The binder covers a patch on a thioredoxin family protein from Hydrogenimonas. One side of the patch is an extended loop near the N-terminus, rich in aromatic side chains. The other is a hydrophobic surface built from strand and helix residues and bordered by arginines.

Target sequence: MRGIIAAVMMLCSLLEASTIRWYGTFDAALEASRSSGKPMFVVLVERGCGECRQLFVSALRRERIVRLVNGKTIPVIVTKENEDYPIELLYTLEYPAIFLLSPREVLLKPPVTGAVDAALLEEKIFDEL

Starting binder, a 63-residue minibinder: SMLEALKEFIKEAMKQGYSLDEVKEILASKKEEFREMGNEAAAKFLESSPGSIEDIWIDLVLQ

Predicted structure:
Amino acid sequence: MRGIIAAVMMLCSLLEASTIRWYGTFDAALEASRSSGKPMFVVLVERGCGECRQLFVSALRRERIVRLVNGKTIPVIVTKENEDYPIELLYTLEYPAIFLLSPREVLLKPPVTGAVDAALLEEKIFDEL
Amino acid sequence: SMLEALKEFIKEAMKQGYSLDEVKEILASKKEEFREMGNEAAAKFLESSPGSIEDIWIDLVLQ
Repeated sequence: MRGIIAAVMMLCSLLEASTIRWYGTFDAALEASRSSGKPMFVVLVERGCGECRQLFVSALRRERIVRLVNGKTIPVIVTKENEDYPIELLYTLEYPAIFLLSPREVLLKPPVTGAVDAALLEEKIFDEL
Repeated sequence: SMLEALKEFIKEAMKQGYSLDEVKEILASKKEEFREMGNEAAAKFLESSPGSIEDIWIDLVLQ
């Protein structure tokens, strides 16, 4: 009985991947990052950005990417026009931009910008993570 | 409208730092509250919305 229940619970966990569990603000994500030791997966967007929308409906909807983001990072979306993030740290001329920040707000990888697909995320963000 | 009220609720929850998962949990609880009160129209509206909560979240960010 105990082994069957544990196996069912483990199988249910493997089937629960669905969407990225975004935090609502940079500060809330930073607090969660500090508590967990996980880096922040920061997606910087601008209003009216077609490539930003494409990112959310393509690469960031892929099951493997969702599992990597949710399992290894604290994810948050920040918007240029809201200025709700460390503007000088997360500076870019191209949107969308993805930054991987430590709990101490140190950039861990070069930012990934523009037309971002799942392969690029796995290679540049999630490599050795 | 109910859709506009939902969008404003999600927008405020984001400002307060709630996660997408927390918003989904709050809305599931509110759906059940509406059913217990007999407000089937509101409960039905929220029941049809859960699959689109992430889409609303992304739309609010990108406007």

All structures described here are models, and each gain, loss or retention of binding is assessed by computation, not by experiment.

In the starting complex, binder Y18 and L20 form backbone-to-backbone hydrogen bonds with target G24 and W22, respectively, and binder S19 lies against target Y23. From the binder's second helix, D21 forms a salt bridge with target R21 and K24 hydrogen bonds to target T19. The third helix supplies the remaining contacts. Its E54 rests on target T19, W57 on target W22, Y23 and G24, I58 on target F56, and V61 on target I77. Binder L62 sits among target V45, C52, R53 and F56, with a backbone hydrogen bond to target G48. Binder D55 and D59 pair with target R61 and R53, respectively.

Each variant carries a single change to the binder and is compared with the template, meaning the best design up to that point. The starting binder is the first template.

With P50Q, predicted binding is stronger. Position 50 lies in the binder's third helix, and neither proline nor glutamine makes a persistent contact with the target, so the interface does not account for the gain. Glutamine restores a backbone NH and is generally better suited to a helix, which might help this segment present its downstream residues. The variant becomes the template.

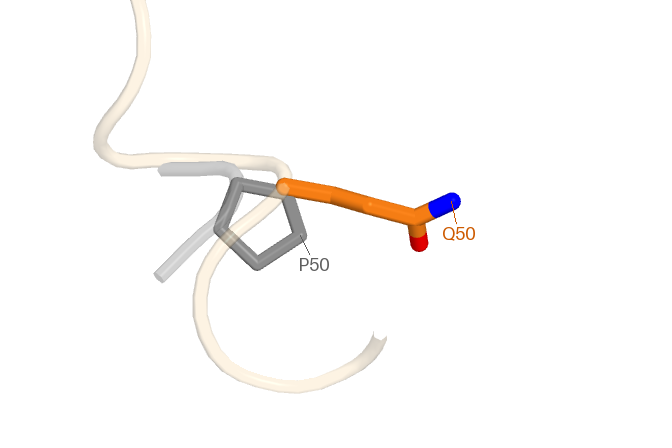
P50Q is shown with no target residue near enough to draw; in the close-ups, the old side chain is gray, the new one orange and target residues blue. The close-ups each come from a single predicted structure, whose polar contacts are dashed; the text goes by what most predictions agree on, which may be fewer bonds.

The E54M variant is inferior by the score. The glutamate, in the third helix, rests against target T19. Methionine keeps that contact and also reaches target R61, but the extra packing brings no benefit. A plausible reading is that a carboxylate is a better neighbour for a threonine hydroxyl and a positively charged arginine than a nonpolar side chain is. E54 is retained.

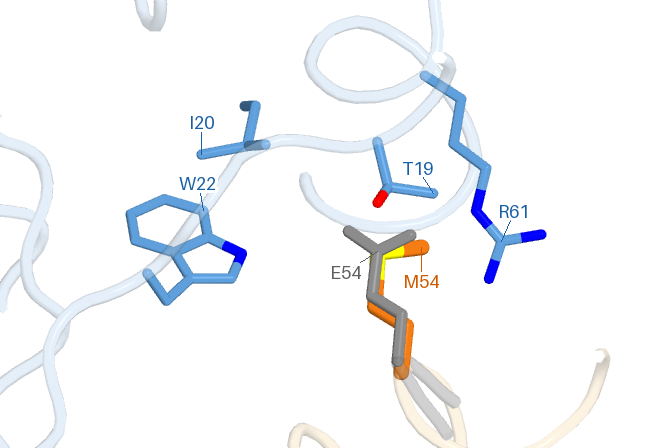
The E54M change beside target T19, I20, W22 and R61.

Changing the binder's isoleucine to leucine, I58L, makes predicted binding much weaker. Both side chains lie against target F56, but elsewhere the packing of binder L20 on target W22 is lost. The two residues are isomers of similar hydrophobicity, so the cost probably comes from shape. Moving the branch one carbon farther from the backbone may alter how the third helix seats, and with it the fit of the neighbouring helix. The template keeps I58.

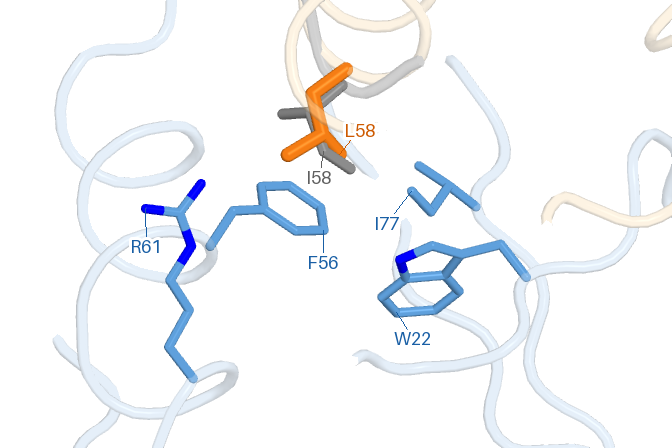
Binder position 58 in I58L, with target W22, F56, R61 and I77.

For D21N, predicted binding is weaker. The aspartate, near the start of the binder's second helix, both lies against target R21 and forms a salt bridge with it. Asparagine has nearly the same shape and preserves the packing, but it is neutral and the salt bridge disappears. Removing the charge with nothing to compensate is the likely cost, and the change is dropped.

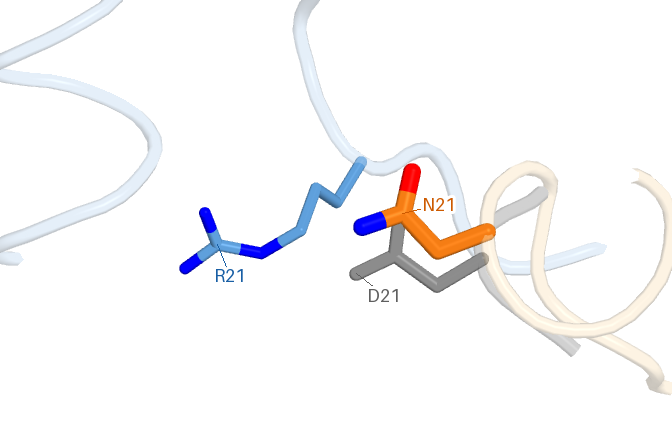
D21N next to target R21.

L62Y is far inferior by the score. Leucine, near the binder's C-terminus, is surrounded by target V45, C52, R53 and F56. Tyrosine touches the same residues and adds a hydrogen bond to the backbone of target R53, while binder V61 gains a backbone hydrogen bond to target T79. The contacts alone therefore do not explain the loss. The pocket may suit a compact aliphatic group and accept a long, rigid, hydroxylated ring only with strain. L62 stays.

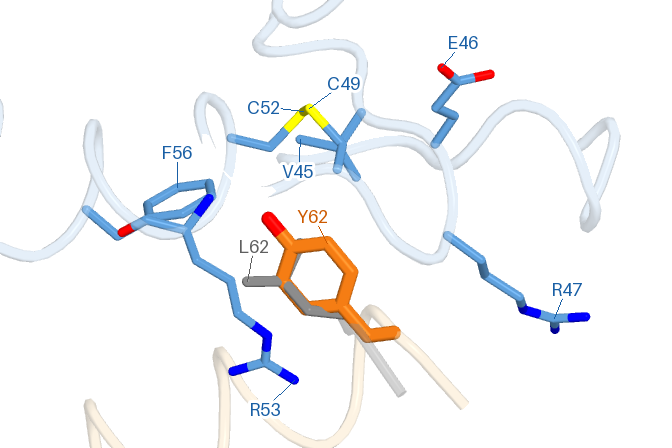
L62Y among target V45, E46, R47, C49, C52, R53 and F56.

Predicted binding falls sharply with I58M. The isoleucine rests on target F56, whereas the methionine variant cannot be placed on the target reliably, so no new contacts can be assigned. Methionine is hydrophobic but longer, unbranched and more flexible. Together with the leucine result, this suggests that greasiness alone is not enough at this position. The template is unchanged.

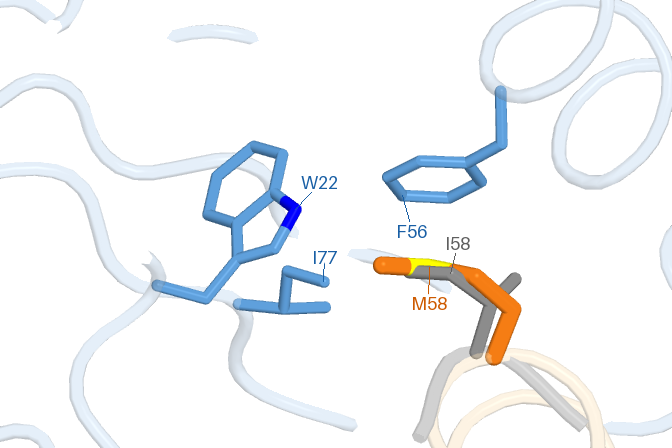
The I58M change, drawn with target W22, F56 and I77.

The D21P variant has stronger predicted binding. Like asparagine, proline keeps the packing against target R21 and gives up the salt bridge, yet the outcome is the opposite. Its advantage may lie in the backbone. Proline is well accommodated in the first turn of a helix, and here it could stiffen the segment next to binder L20, whose backbone pairs with target W22. That benefit would have to outweigh the lost charge. This variant, carrying Q50 and P21, is the new template.

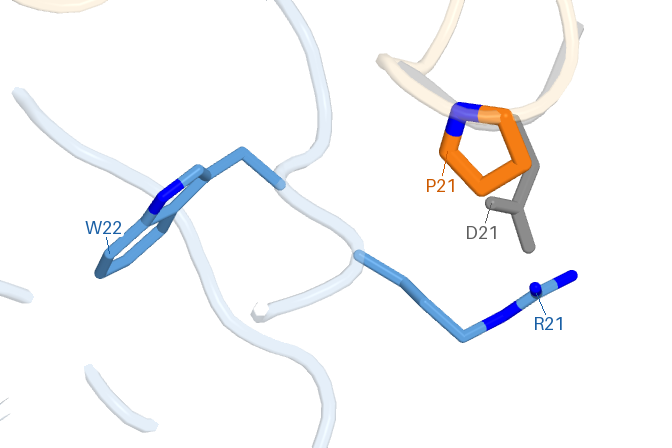
D21P with target R21 and W22.

G17S leaves predicted binding much weaker. The glycine is in the loop leading into the binder's second helix and only grazes target G24, T25 and A28. Serine forms a hydrogen bond to target T25, but binder S19 and W57 both lose their packing against target Y23. Even a small side chain appears to shift the loop, either by crowding the target or by disfavouring a backbone conformation that glycine adopts easily. Glycine is kept.

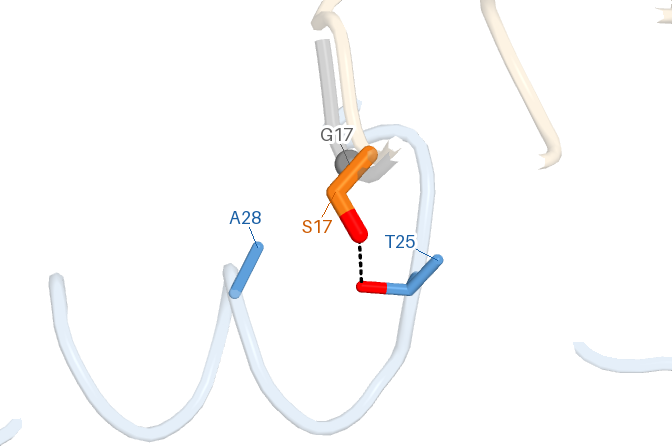
Binder position 17 in G17S, near target T25 and A28.

With L62D, the design is far inferior by the score. In the template, leucine fills the pocket of target V45, C52, R53 and F56, and its backbone hydrogen bonds to that of target G48. The aspartate variant yields no dependable model of the complex. Although an arginine borders the pocket, a short carboxylate would have to shed water beside largely nonpolar groups, which probably costs more than any charge pairing could return. The change is not adopted.

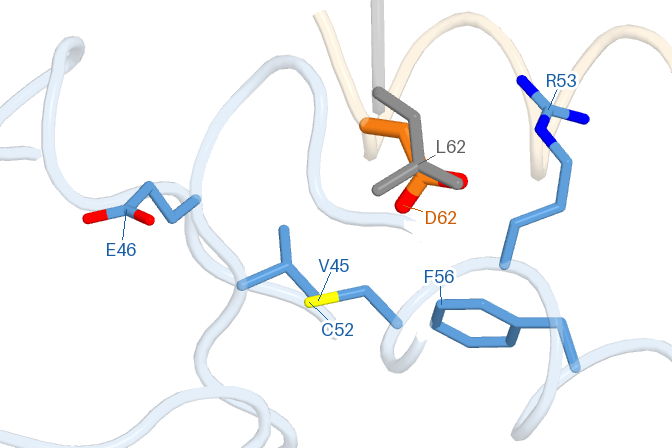
L62D, with the variant overlaid on the earlier design's pose, beside target V45, E46, C52, R53 and F56.

D55N leaves predicted binding essentially unchanged. The salt bridge between this third-helix aspartate and target R61 is replaced by a hydrogen bond from asparagine to the same arginine. A neutral polar partner thus seems sufficient, perhaps because competition from water reduces the value of the ion pair. With no gain, the template retains D55.

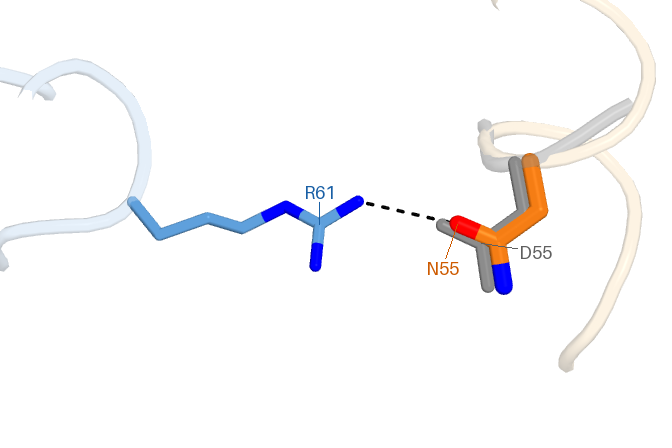
D55N facing target R61.

When I58M is made in the template containing P21, predicted binding is again much weaker. This time the complex can be modelled, and methionine touches target W22 and I77 as well as F56, the isoleucine's partner. One helical turn away, however, binder L62 loses both its backbone hydrogen bond to target G48 and its packing on target C52. The longer side chain seems to gain its contacts by displacing the end of the helix from its pocket. I58 remains.

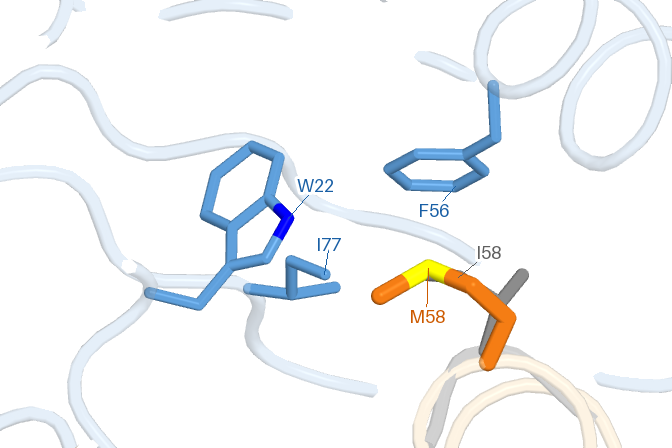
I58M in the P21 template, with target W22, F56 and I77.

The G17Y variant is far inferior by the score. Glycine's faint contacts with target G24, T25 and A28 give way to a complex whose arrangement is too uncertain to interpret. Since serine and tyrosine are both costly despite their very different sizes, the position probably calls for the absence of a side chain. The template keeps G17.

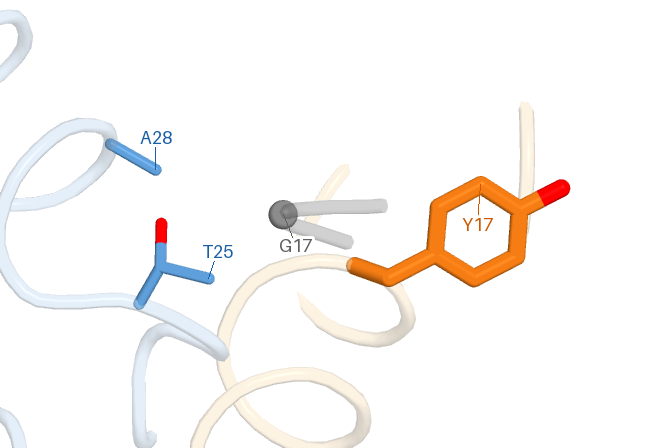
G17Y, with the variant superimposed on the earlier design's pose, near target T25 and A28.

For K24R, predicted binding is about the same. Lysine and arginine each hydrogen bond from the binder's second helix to target T19. In the variant, binder E54 also gains a hydrogen bond to target W22 and a salt bridge with target R61. These additions bring no net advantage, possibly because flexible polar side chains interact about as well with water as with the target. K24 is retained.

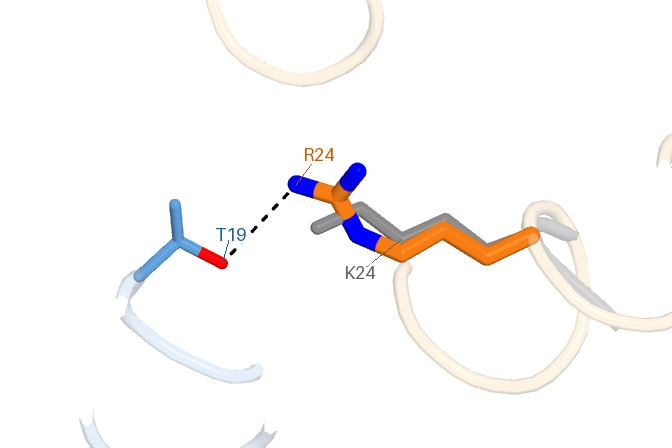
K24R alongside target T19.

P21E makes predicted binding much weaker. Glutamate lies against target R21, as proline does, but forms no salt bridge despite its charge. The variant therefore presumably loses the backbone restraint of proline without recovering the ion pair that aspartate made. An acidic residue near an arginine is no guarantee of pairing, since length and geometry must also match. Proline stays.

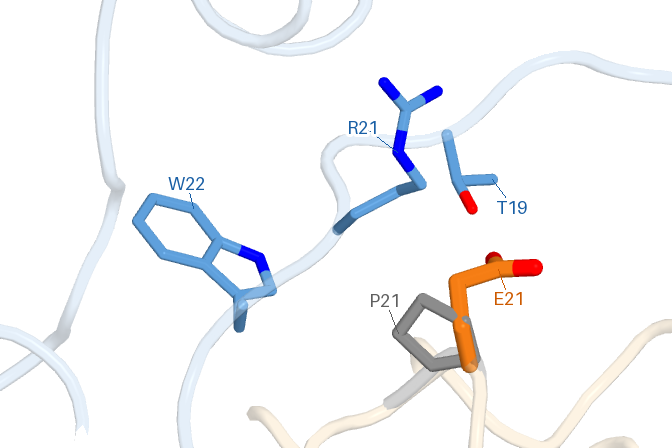
The P21E change with target T19, R21 and W22.

With I58G, predicted binding drops steeply. The side chain that rested on target F56 is removed entirely, and no reliable bound arrangement is found. Glycine would be expected both to leave a gap in the hydrophobic interface and to loosen the third helix. The result agrees with the leucine and methionine variants in pointing to a close fit for isoleucine, which is kept.

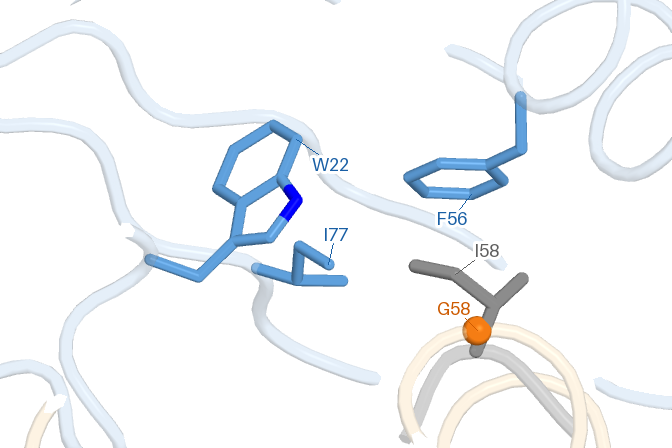
I58G, shown with target W22, F56 and I77.

The S19T variant is superior by the score. This binder residue lies in the loop just before the second helix, and both serine and threonine pack against target Y23, so no new partner explains the gain. Threonine keeps a hydroxyl of the kind that often caps a helix and adds a methyl group. Its branching may also favour an extended backbone between binder Y18 and L20, the residues that pair with the target's main chain. The variant becomes the template, now with T19, P21 and Q50.

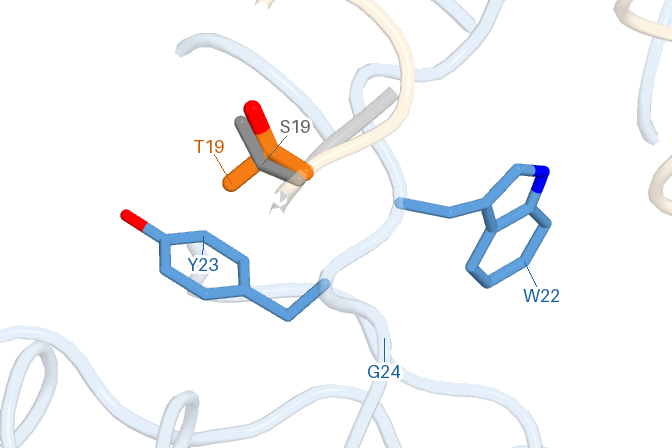
Binder S19T against target W22, Y23 and G24.

Introduced into this template, K24R again has no appreciable effect on predicted binding. Here the lysine makes only marginal contact with target T19, whereas arginine forms a hydrogen bond to it. Binder E54 once more gains a hydrogen bond to target W22 and a salt bridge with target R61. The repeated neutral outcome suggests that this polar network adds little, and lysine remains.

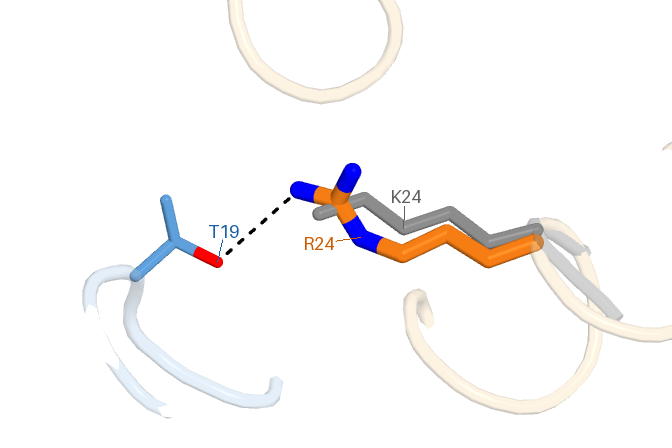
K24R in the template carrying S19T, with target T19.

Predicted binding is weaker with P21N. Both residues lie against target R21, so the contacts do not distinguish them. Asparagine has neither the ring that restrains proline's backbone nor the charge of aspartate, which is consistent with its being inferior to each in the direct comparisons. The template is left as it is.

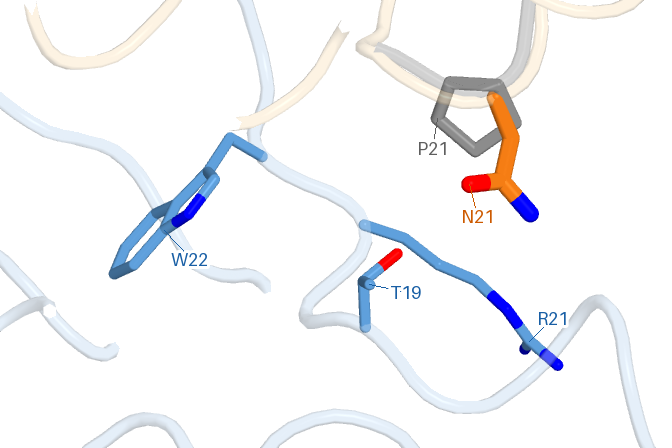
P21N beside target T19, R21 and W22.

The best design overall combines P50Q, D21P and S19T. Its predicted binding is much stronger than that of the starting binder, and its interface is modelled with confidence.

Final binder sequence: SMLEALKEFIKEAMKQGYTLPEVKEILASKKEEFREMGNEAAAKFLESSQGSIEDIWIDLVLQ

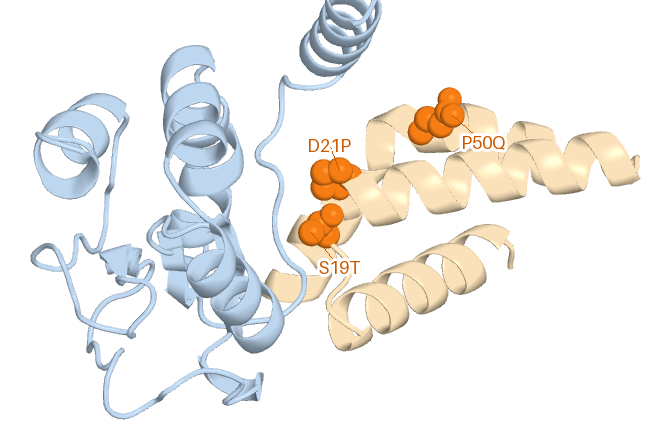
The whole final complex, with the target in pale blue, the binder in pale orange and the side chains that differ from the start as orange spheres.

The predictions favour a binder that pairs its backbone with the target's extended loop while seating a helix on the adjacent hydrophobic surface. Along the loop, binder Y18 and L20 hydrogen bond to target G24 and W22, and binder W57 covers target W22 to G24. The preferred residues around this pairing are glycine at binder position 17, threonine at 19 against target Y23, and proline at 21 against target R21. On the hydrophobic side, the models favour isoleucine at 58 on target F56 and leucine at 62 in the pocket of target V45, C52, R53 and F56, with the untested V61 resting on target I77. Away from the interface, glutamine is preferred to proline at 50.

The polar contacts appear more tolerant. Binder position 55 accepts aspartate or asparagine opposite target R61, and position 24 accepts lysine or arginine, although glutamate is favoured over methionine at 54. Binder D59 pairs with target R53 but is not varied. The predictions argue against adding a side chain at 17, placing asparagine or glutamate at 21, reshaping or removing the side chain at 58, and putting an aromatic ring or an acid at 62. They also caution against prizing an added contact for its own sake, since several variants gain one while predicted binding stays level or falls.